A binder for this site on 5-hydroxyisourate hydrolase from Clupeocephala had to satisfy several kinds of chemistry at once. Histidines, charged groups, hydrophobic side chains and exposed backbone lay close together across strands and loops, and any polar group covered by the binder stood to lose its bonds to water.

Target sequence: MTSADSSPLTTHVLNTGDGVPAAKMDVSLHRLESKLMIWNMLSVGTTNEDGRCSGLVSREAFSPGMYKLRFETGSYWERMGQNSFYPYVEVVFTITETEQRFHLPLLMSRFSYSTYRGS

Starting design, a helical minibinder of 83 residues: HSEREERLARIAADRRMLRLLQEEYDDLDAQYRAYKARYGVDDGNLDSLPPGLRANAERYLGRLAGIRKVMANVRAAFERDLQ

Modelled complex:
Amino acid sequence: MTSADSSPLTTHVLNTGDGVPAAKMDVSLHRLESKLMIWNMLSVGTTNEDGRCSGLVSREAFSPGMYKLRFETGSYWERMGQNSFYPYVEVVFTITETEQRFHLPLLMSRFSYSTYRGS
Amino acid sequence: HSEREERLARIAADRRMLRLLQEEYDDLDAQYRAYKARYGVDDGNLDSLPPGLRANAERYLGRLAGIRKVMANVRAAFERDLQ
Repeated sequence: MTSADSSPLTTHVLNTGDGVPAAKMDVSLHRLESKLMIWNMLSVGTTNEDGRCSGLVSREAFSPGMYKLRFETGSYWERMGQNSFYPYVEVVFTITETEQRFHLPLLMSRFSYSTYRGS
Repeated sequence: HSEREERLARIAADRRMLRLLQEEYDDLDAQYRAYKARYGVDDGNLDSLPPGLRANAERYLGRLAGIRKVMANVRAAFERDLQ
């Protein structure tokens, strides 16, 4: 059993437009396979009641490379009977020091989003 | 659900959201404090910084202010539900 606290990579999705966590949003993690220049899906998950998603990658599988997180924001808004300007959001980032922890939150509304690197 | 149960649920949800927003604010604020220490940045003296350092500092401050605004909105809703 792996807790979110043991994960090298975490995310947190907050619906700041409505002032609630973004629960039940599908999130996937991909790593670029540099020889083929294709994205390999490493995991899929769904945000919980707090807007958090656990177990995106284990320490053992976390290697240097280019990654992306894909957030299915359009489906989230559609389930709420609303439209969003963004059909989905992808955040691409590079990992070189795998011993560190990386926190990549998404603060979003129907019309904007922001992210930053925390720890 | 009764009106009382719905009100209590809204209060609990607002408190939870404030805690989650505070956690994100504190994490970003810690990153900004580390940035300031690394580059000798002072909030009161941004105009004297090289443009790149100033631009990064302003990005941190804008994002922190954005989180504070969301927290203020949620706090107002929380206080209304307590009445």

Binding was never measured, and all structures and outcomes here were computed predictions. Each candidate was made from the current lead, initially the starting design, and compared with it. All replacements were in the binder.

## Candidate 1: E24D

With E24D, predicted binding was much weaker. From the binder's first helix, E24 had hydrogen-bonded to target H12, H103 and Y116. Aspartate kept the charge but was one methylene shorter, probably too short to serve these partners together. The model could not place the candidate reliably.

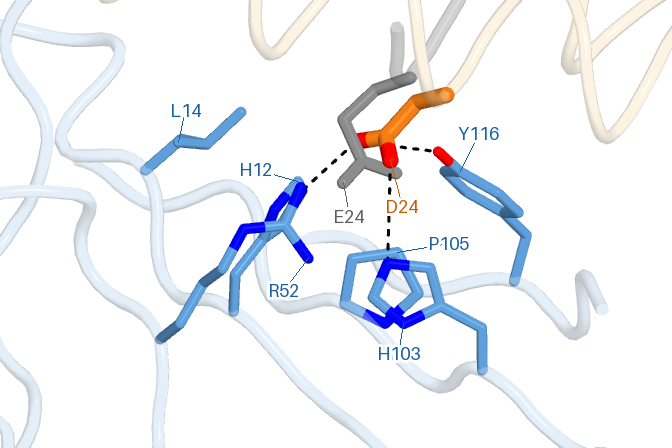
E24D near target H12, H103 and Y116, with the old side chain gray, the new one orange and target residues blue. These views use one predicted model apiece and draw its polar contacts as dashes; a bond that most other predictions lack is treated as absent in the text.

## Candidate 2: D27Q

D27Q was expected to hurt binding. D27, on the first helix, had formed a hydrogen bond with the backbone of target S119. Glutamine was longer and neutral, but without a dependable structure of the complex, the cause of the loss remained unclear.

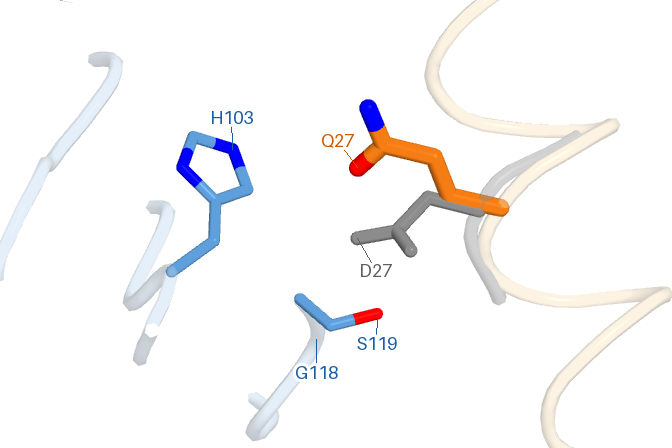
D27Q laid onto the earlier design's pose, beside target H103, G118 and S119.

## Candidate 3: R19V and E24D

The candidate combining R19V with E24D was predicted to bind more weakly. R19, on the first helix, had only grazed target D50, whereas shortening E24 presumably disturbed its hydrogen bonds again. The loss was smaller than with E24D alone, but no trustworthy pose emerged to explain why.

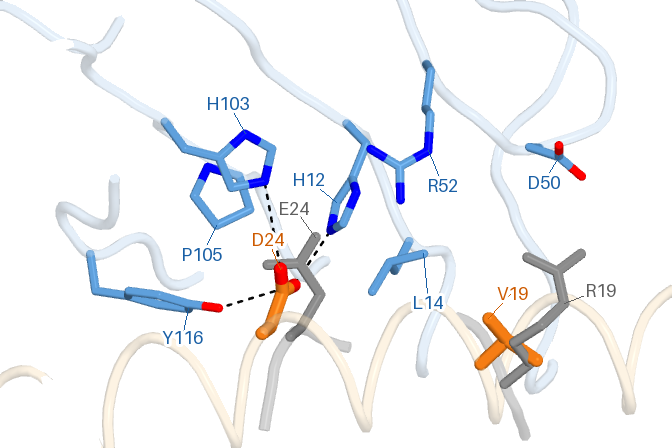
E24D and R19V, with target H12, D50, R52, H103 and Y116.

## Candidate 4: E24Q

E24Q made predicted binding weaker, and the starting design remained the current lead. The candidate's placement was uncertain. Because glutamine preserved the reach of glutamate without its charge, the result suggested that target H12, H103 and Y116 were better matched by a carboxylate than by an amide.

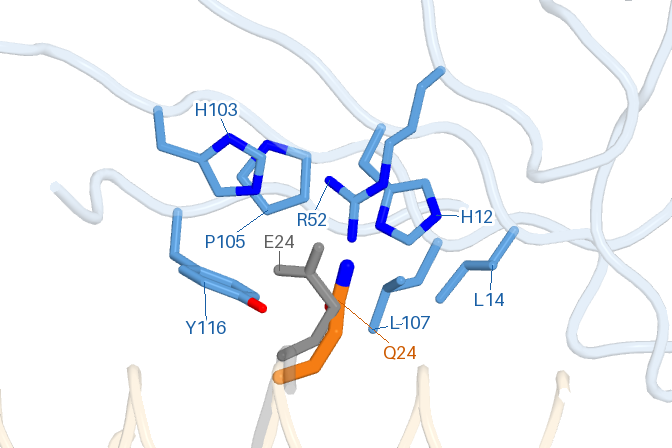
E24Q superimposed on the earlier design's pose, among target H12, H103 and Y116.

## Candidate 5: L20E

The L20E candidate was predicted to bind much more tightly and became the current lead. L20, on the first helix, had rested against target H12, L14, P21 and D50. Glutamate instead formed a salt bridge with target R52, despite lying near the like charge of D50.

The binder also shifted. Its E24 gained a salt bridge to target R52, its Q31 bonded to the backbone of target R117, and its M17 left target L14, G19 and V20 for D50. Pairing the arginine with two carboxylates plausibly outweighed both the repulsion and the lost hydrophobic contact.

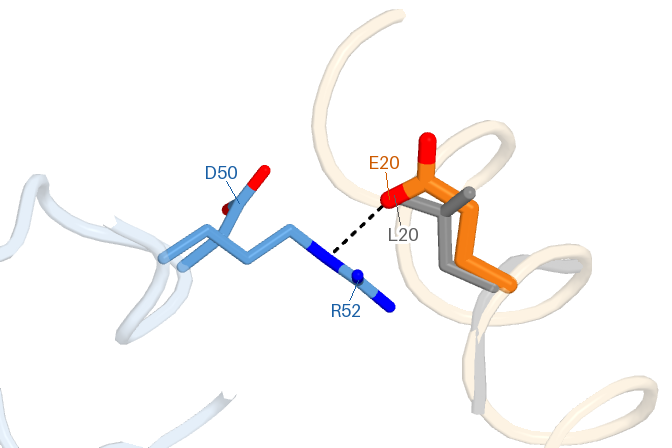
L20E beside target D50 and R52, with the old binder laid onto the new pose.

## Candidate 6: M17Y and I67Y

Predicted binding was stronger with M17Y and I67Y, and both were carried forward. On the first helix, Y17 kept methionine's contacts with target P21 and D50, added packing against H12, and hydrogen-bonded to H12 and the D50 backbone. On the second helix, I67 had scarcely reached the target, whereas Y67 lay against target L14, L107 and Y116 and hydrogen-bonded to the last. Binder D27 also gained a bond to target S119.

Each tyrosine offered a broad ring with a polar tip, apparently suiting this mixed surface, but this comparison could not divide the credit.

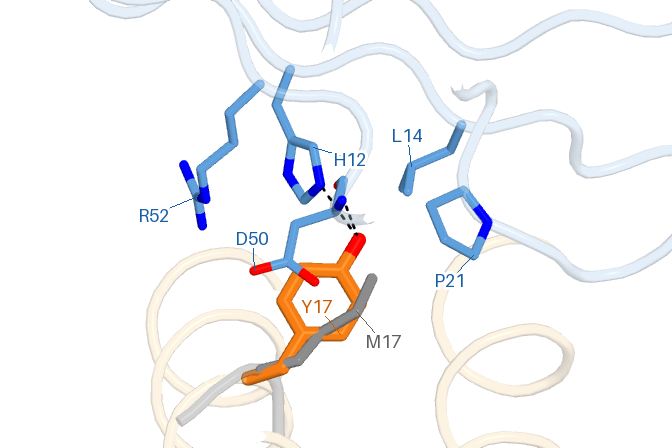
M17Y with target H12, P21 and D50.

## Candidate 7: E24R and Y67E

Together, E24R and Y67E were expected to hurt binding severely. No reliable complex was obtained. Arginine put a positive charge where E24 had paired with target R52 and both histidines, while glutamate removed the ring that had covered target L14, L107 and Y116. Either change could have been responsible.

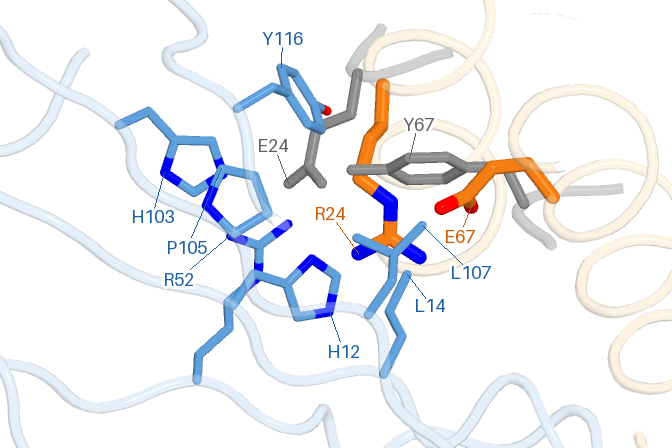
E24R and Y67E laid onto the earlier design's pose, with target H12, R52, H103, L107 and Y116.

## Candidate 8: R63E

R63E left predicted binding about the same and was not kept. R63, on the second helix, had touched target L107 and Y116 and hydrogen-bonded to S114. Glutamate still engaged L107 and S114, although binder D27 lost its bonds to target S119. Tolerance of a charge reversal suggested that charge mattered little at position 63.

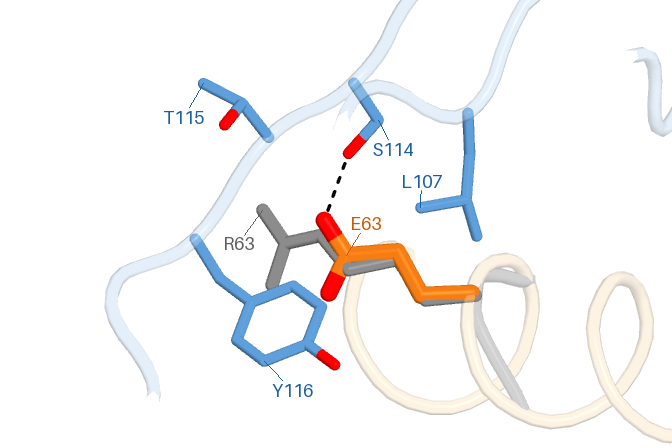
R63E beside target L107, S114 and Y116.

## Candidate 9: Y17M

The reversion Y17M gave much weaker predicted binding. The tyrosine's hydrogen bonds to target H12 and the D50 backbone disappeared, and the binder adopted a different pose, with methionine against target H12, L14 and P105. This isolated the value of Y17 in a binder carrying Y67, and suggested that its bonds helped fix the orientation.

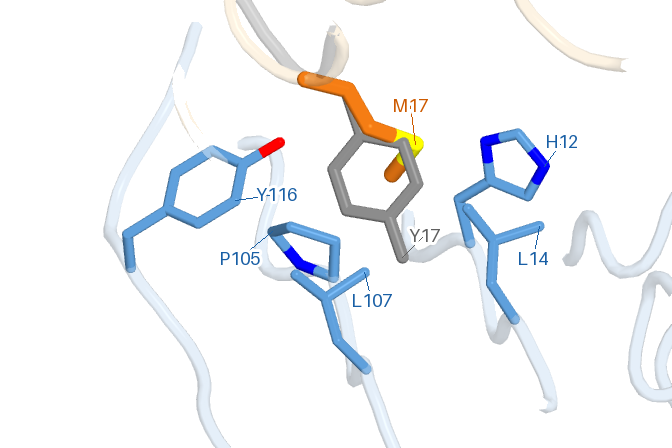
Y17M near target H12, L14 and P105, with the old binder laid onto the new pose.

## Candidate 10: V70I

With V70I, the binder was predicted to bind more weakly. Both side chains at this second-helix position met target L14, G19 and V20, while binder D27 lost a bond to target S119. The extra carbon may have crowded a close fit, but the contacts gave no clear explanation.

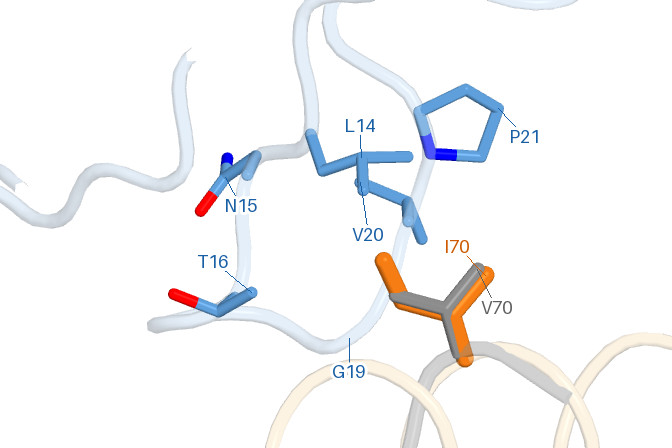
V70I against target L14, G19 and V20.

## Candidate 11: R63S

R63S made no appreciable difference to predicted binding and was set aside. Serine retained the hydrogen bond to target S114 but gave up contact with L107 and Y116, and binder D27 again let go of target S119. Arginine's long side chain seemed to provide little net benefit.

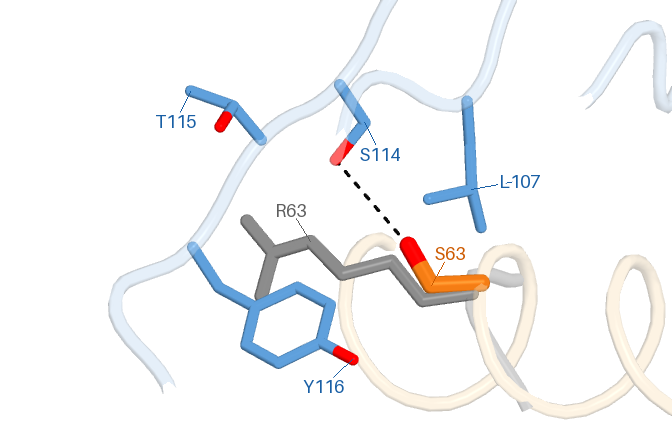
R63S with target L107, S114 and Y116.

## Candidate 12: Y17M and K69R

Pairing Y17M with K69R made predicted binding much weaker. The pose changed, and M17 again lay against target H12, L14 and P105 without tyrosine's hydrogen bonds. On the second helix, R69 bonded to the backbone of target D18 where lysine had used G17, and still touched G19. Since Y17M alone had produced a similar loss, it was the likelier cause.

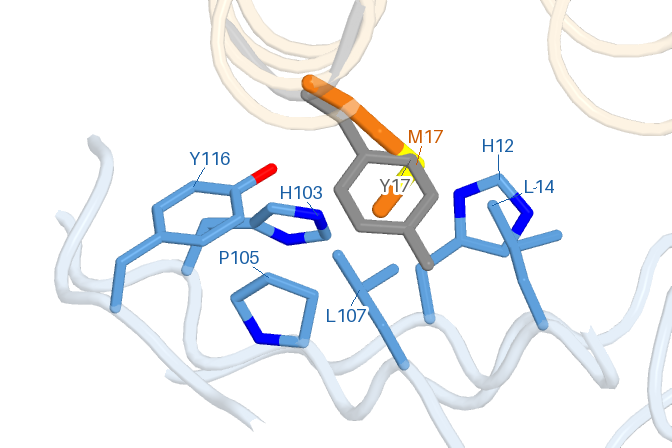
Y17M with target H12, L14 and P105, the old binder superimposed on the new pose.

## Candidate 13: E24Y

E24Y was expected to hurt binding greatly. Tyrosine still lay against target H12 and H103, but made neither glutamate's hydrogen bonds to them nor its salt bridge to R52. Covering the histidines was apparently no substitute for satisfying their polar groups.

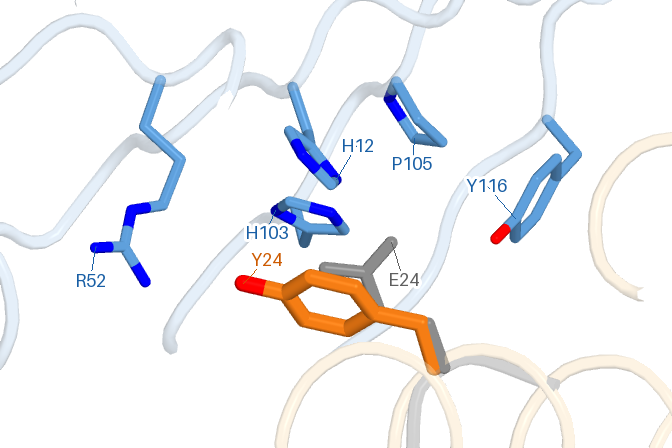
E24Y among target H12, R52 and H103.

## Candidate 14: K69L

Predicted binding was essentially unchanged by K69L, so the current lead kept lysine. Leucine maintained contact with target G19 but could not hydrogen-bond to the G17 backbone, and binder D27 lost its bonds to target S119. These bonds seemed dispensable here, perhaps because water could replace them.

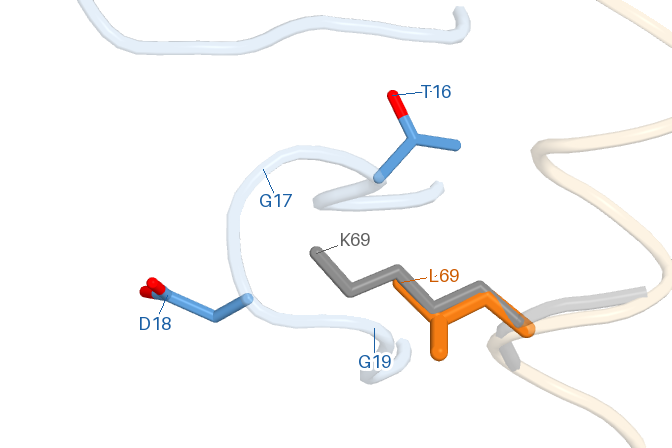
K69L beside target T16, G17, D18 and G19.

## Candidate 15: R63M

R63M was expected to help binding, and this candidate became the current lead. Methionine gave up the hydrogen bond to target S114 but fitted against L107, S114, T115 and Y116. Binder R59 gained a bond to the backbone of target T115, while binder D27 lost its bonds to target S119.

Arginine, glutamate and serine had all bonded to S114 and fared alike. A flexible, nonpolar chain probably did better because it covered this patch without the cost of stripping water from a polar group.

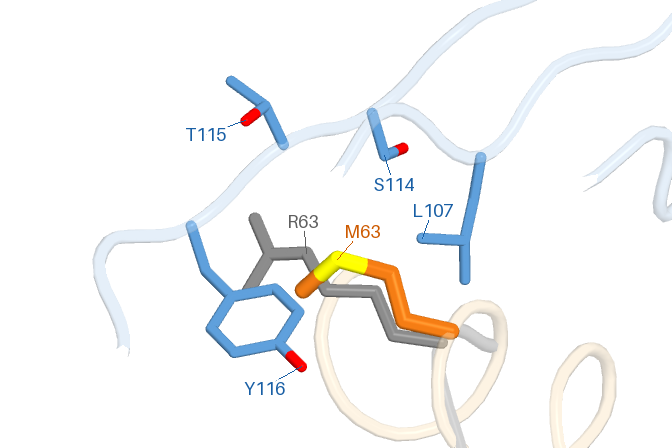
R63M against target L107, S114, T115 and Y116.

## Candidate 16: L21I

The L21I candidate was predicted to bind about as tightly as the current lead and was not adopted. On the first helix, leucine had touched target L14, whereas isoleucine touched H12. One modest packing contact appeared to compensate for the other.

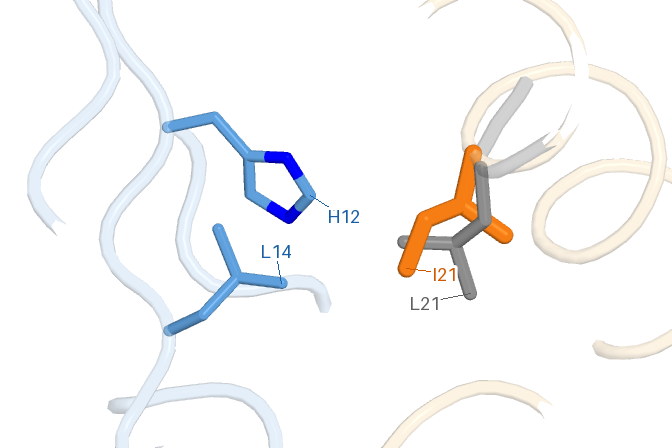
L21I near target H12 and L14.

## Candidate 17: R16E and E24V

With R16E and E24V, predicted binding was far weaker. R16, on the first helix, had no persistent partner in the current lead, and glutamate merely brushed target S3. V24 met target H12 and Y116 and bonded to Y116 through its own backbone, but the carboxylate's links to H12, H103 and R52 were gone.

Binder Y67 also took over from Y17 at target H12, and binder L21 lost target L14. E24V was the more plausible cause, although it was not tried alone.

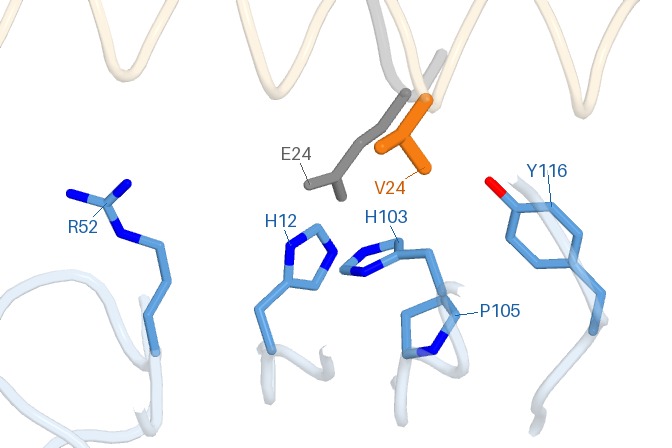
E24V with target H12, R52, H103 and Y116.

## Candidate 18: E24K and L28M

The candidate bearing E24K and L28M was predicted to bind much more weakly. L28, on the first helix, had leaned on target Y116, but the new complex was too uncertain for contacts to be assigned. Lysine at position 24 probably broke the histidine network and repelled target R52; the effect of L28M could not be separated.

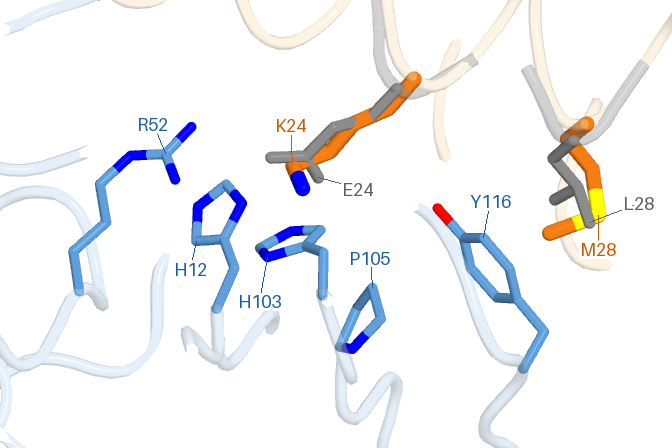
E24K and L28M laid onto the earlier design's pose, with target H12, R52, H103 and Y116.

## The resulting design

The best design overall was candidate 15, which carried M17Y, L20E, R63M and I67Y. Its interface was modelled with confidence, and it was predicted to bind much more tightly than the starting design.

Final sequence: HSEREERLARIAADRRYLRELQEEYDDLDAQYRAYKARYGVDDGNLDSLPPGLRANAERYLGMLAGYRKVMANVRAAFERDLQ

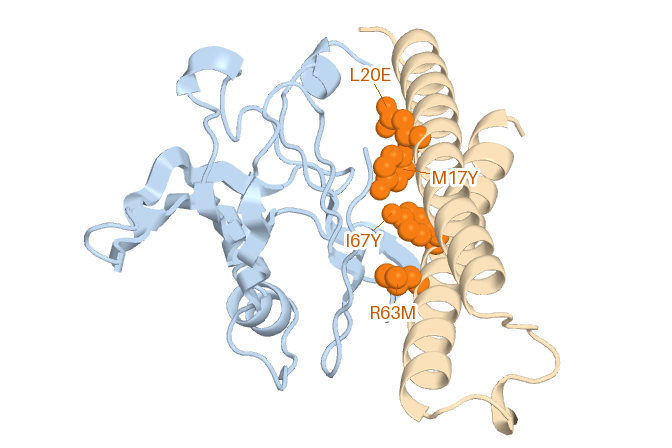
The whole final complex, with the target pale blue, the binder pale orange and side chains that differ from the start as orange spheres.

The predictions favored a polar center on the binder's first helix. Glutamate at position 24 joined target H12, H103 and R52, a second glutamate at 20 shared R52, and tyrosine at 17 linked H12 to the D50 backbone. On the second helix they favored packing: methionine at 63 against target L107 and S114 through Y116, and valine at 70 against target L14, G19 and V20. Tyrosine at 67 covered target L14, L107 and Y116, though its own contribution was never isolated.

Binder positions 21 and 69 tolerated the hydrophobic replacements tried. The predictions argued against returning Y17 to methionine, enlarging V70 to isoleucine and, in the starting design, exchanging D27 for glutamine. Most consistently, they argued against replacing E24, where both the reach and the negative charge of glutamate appeared necessary.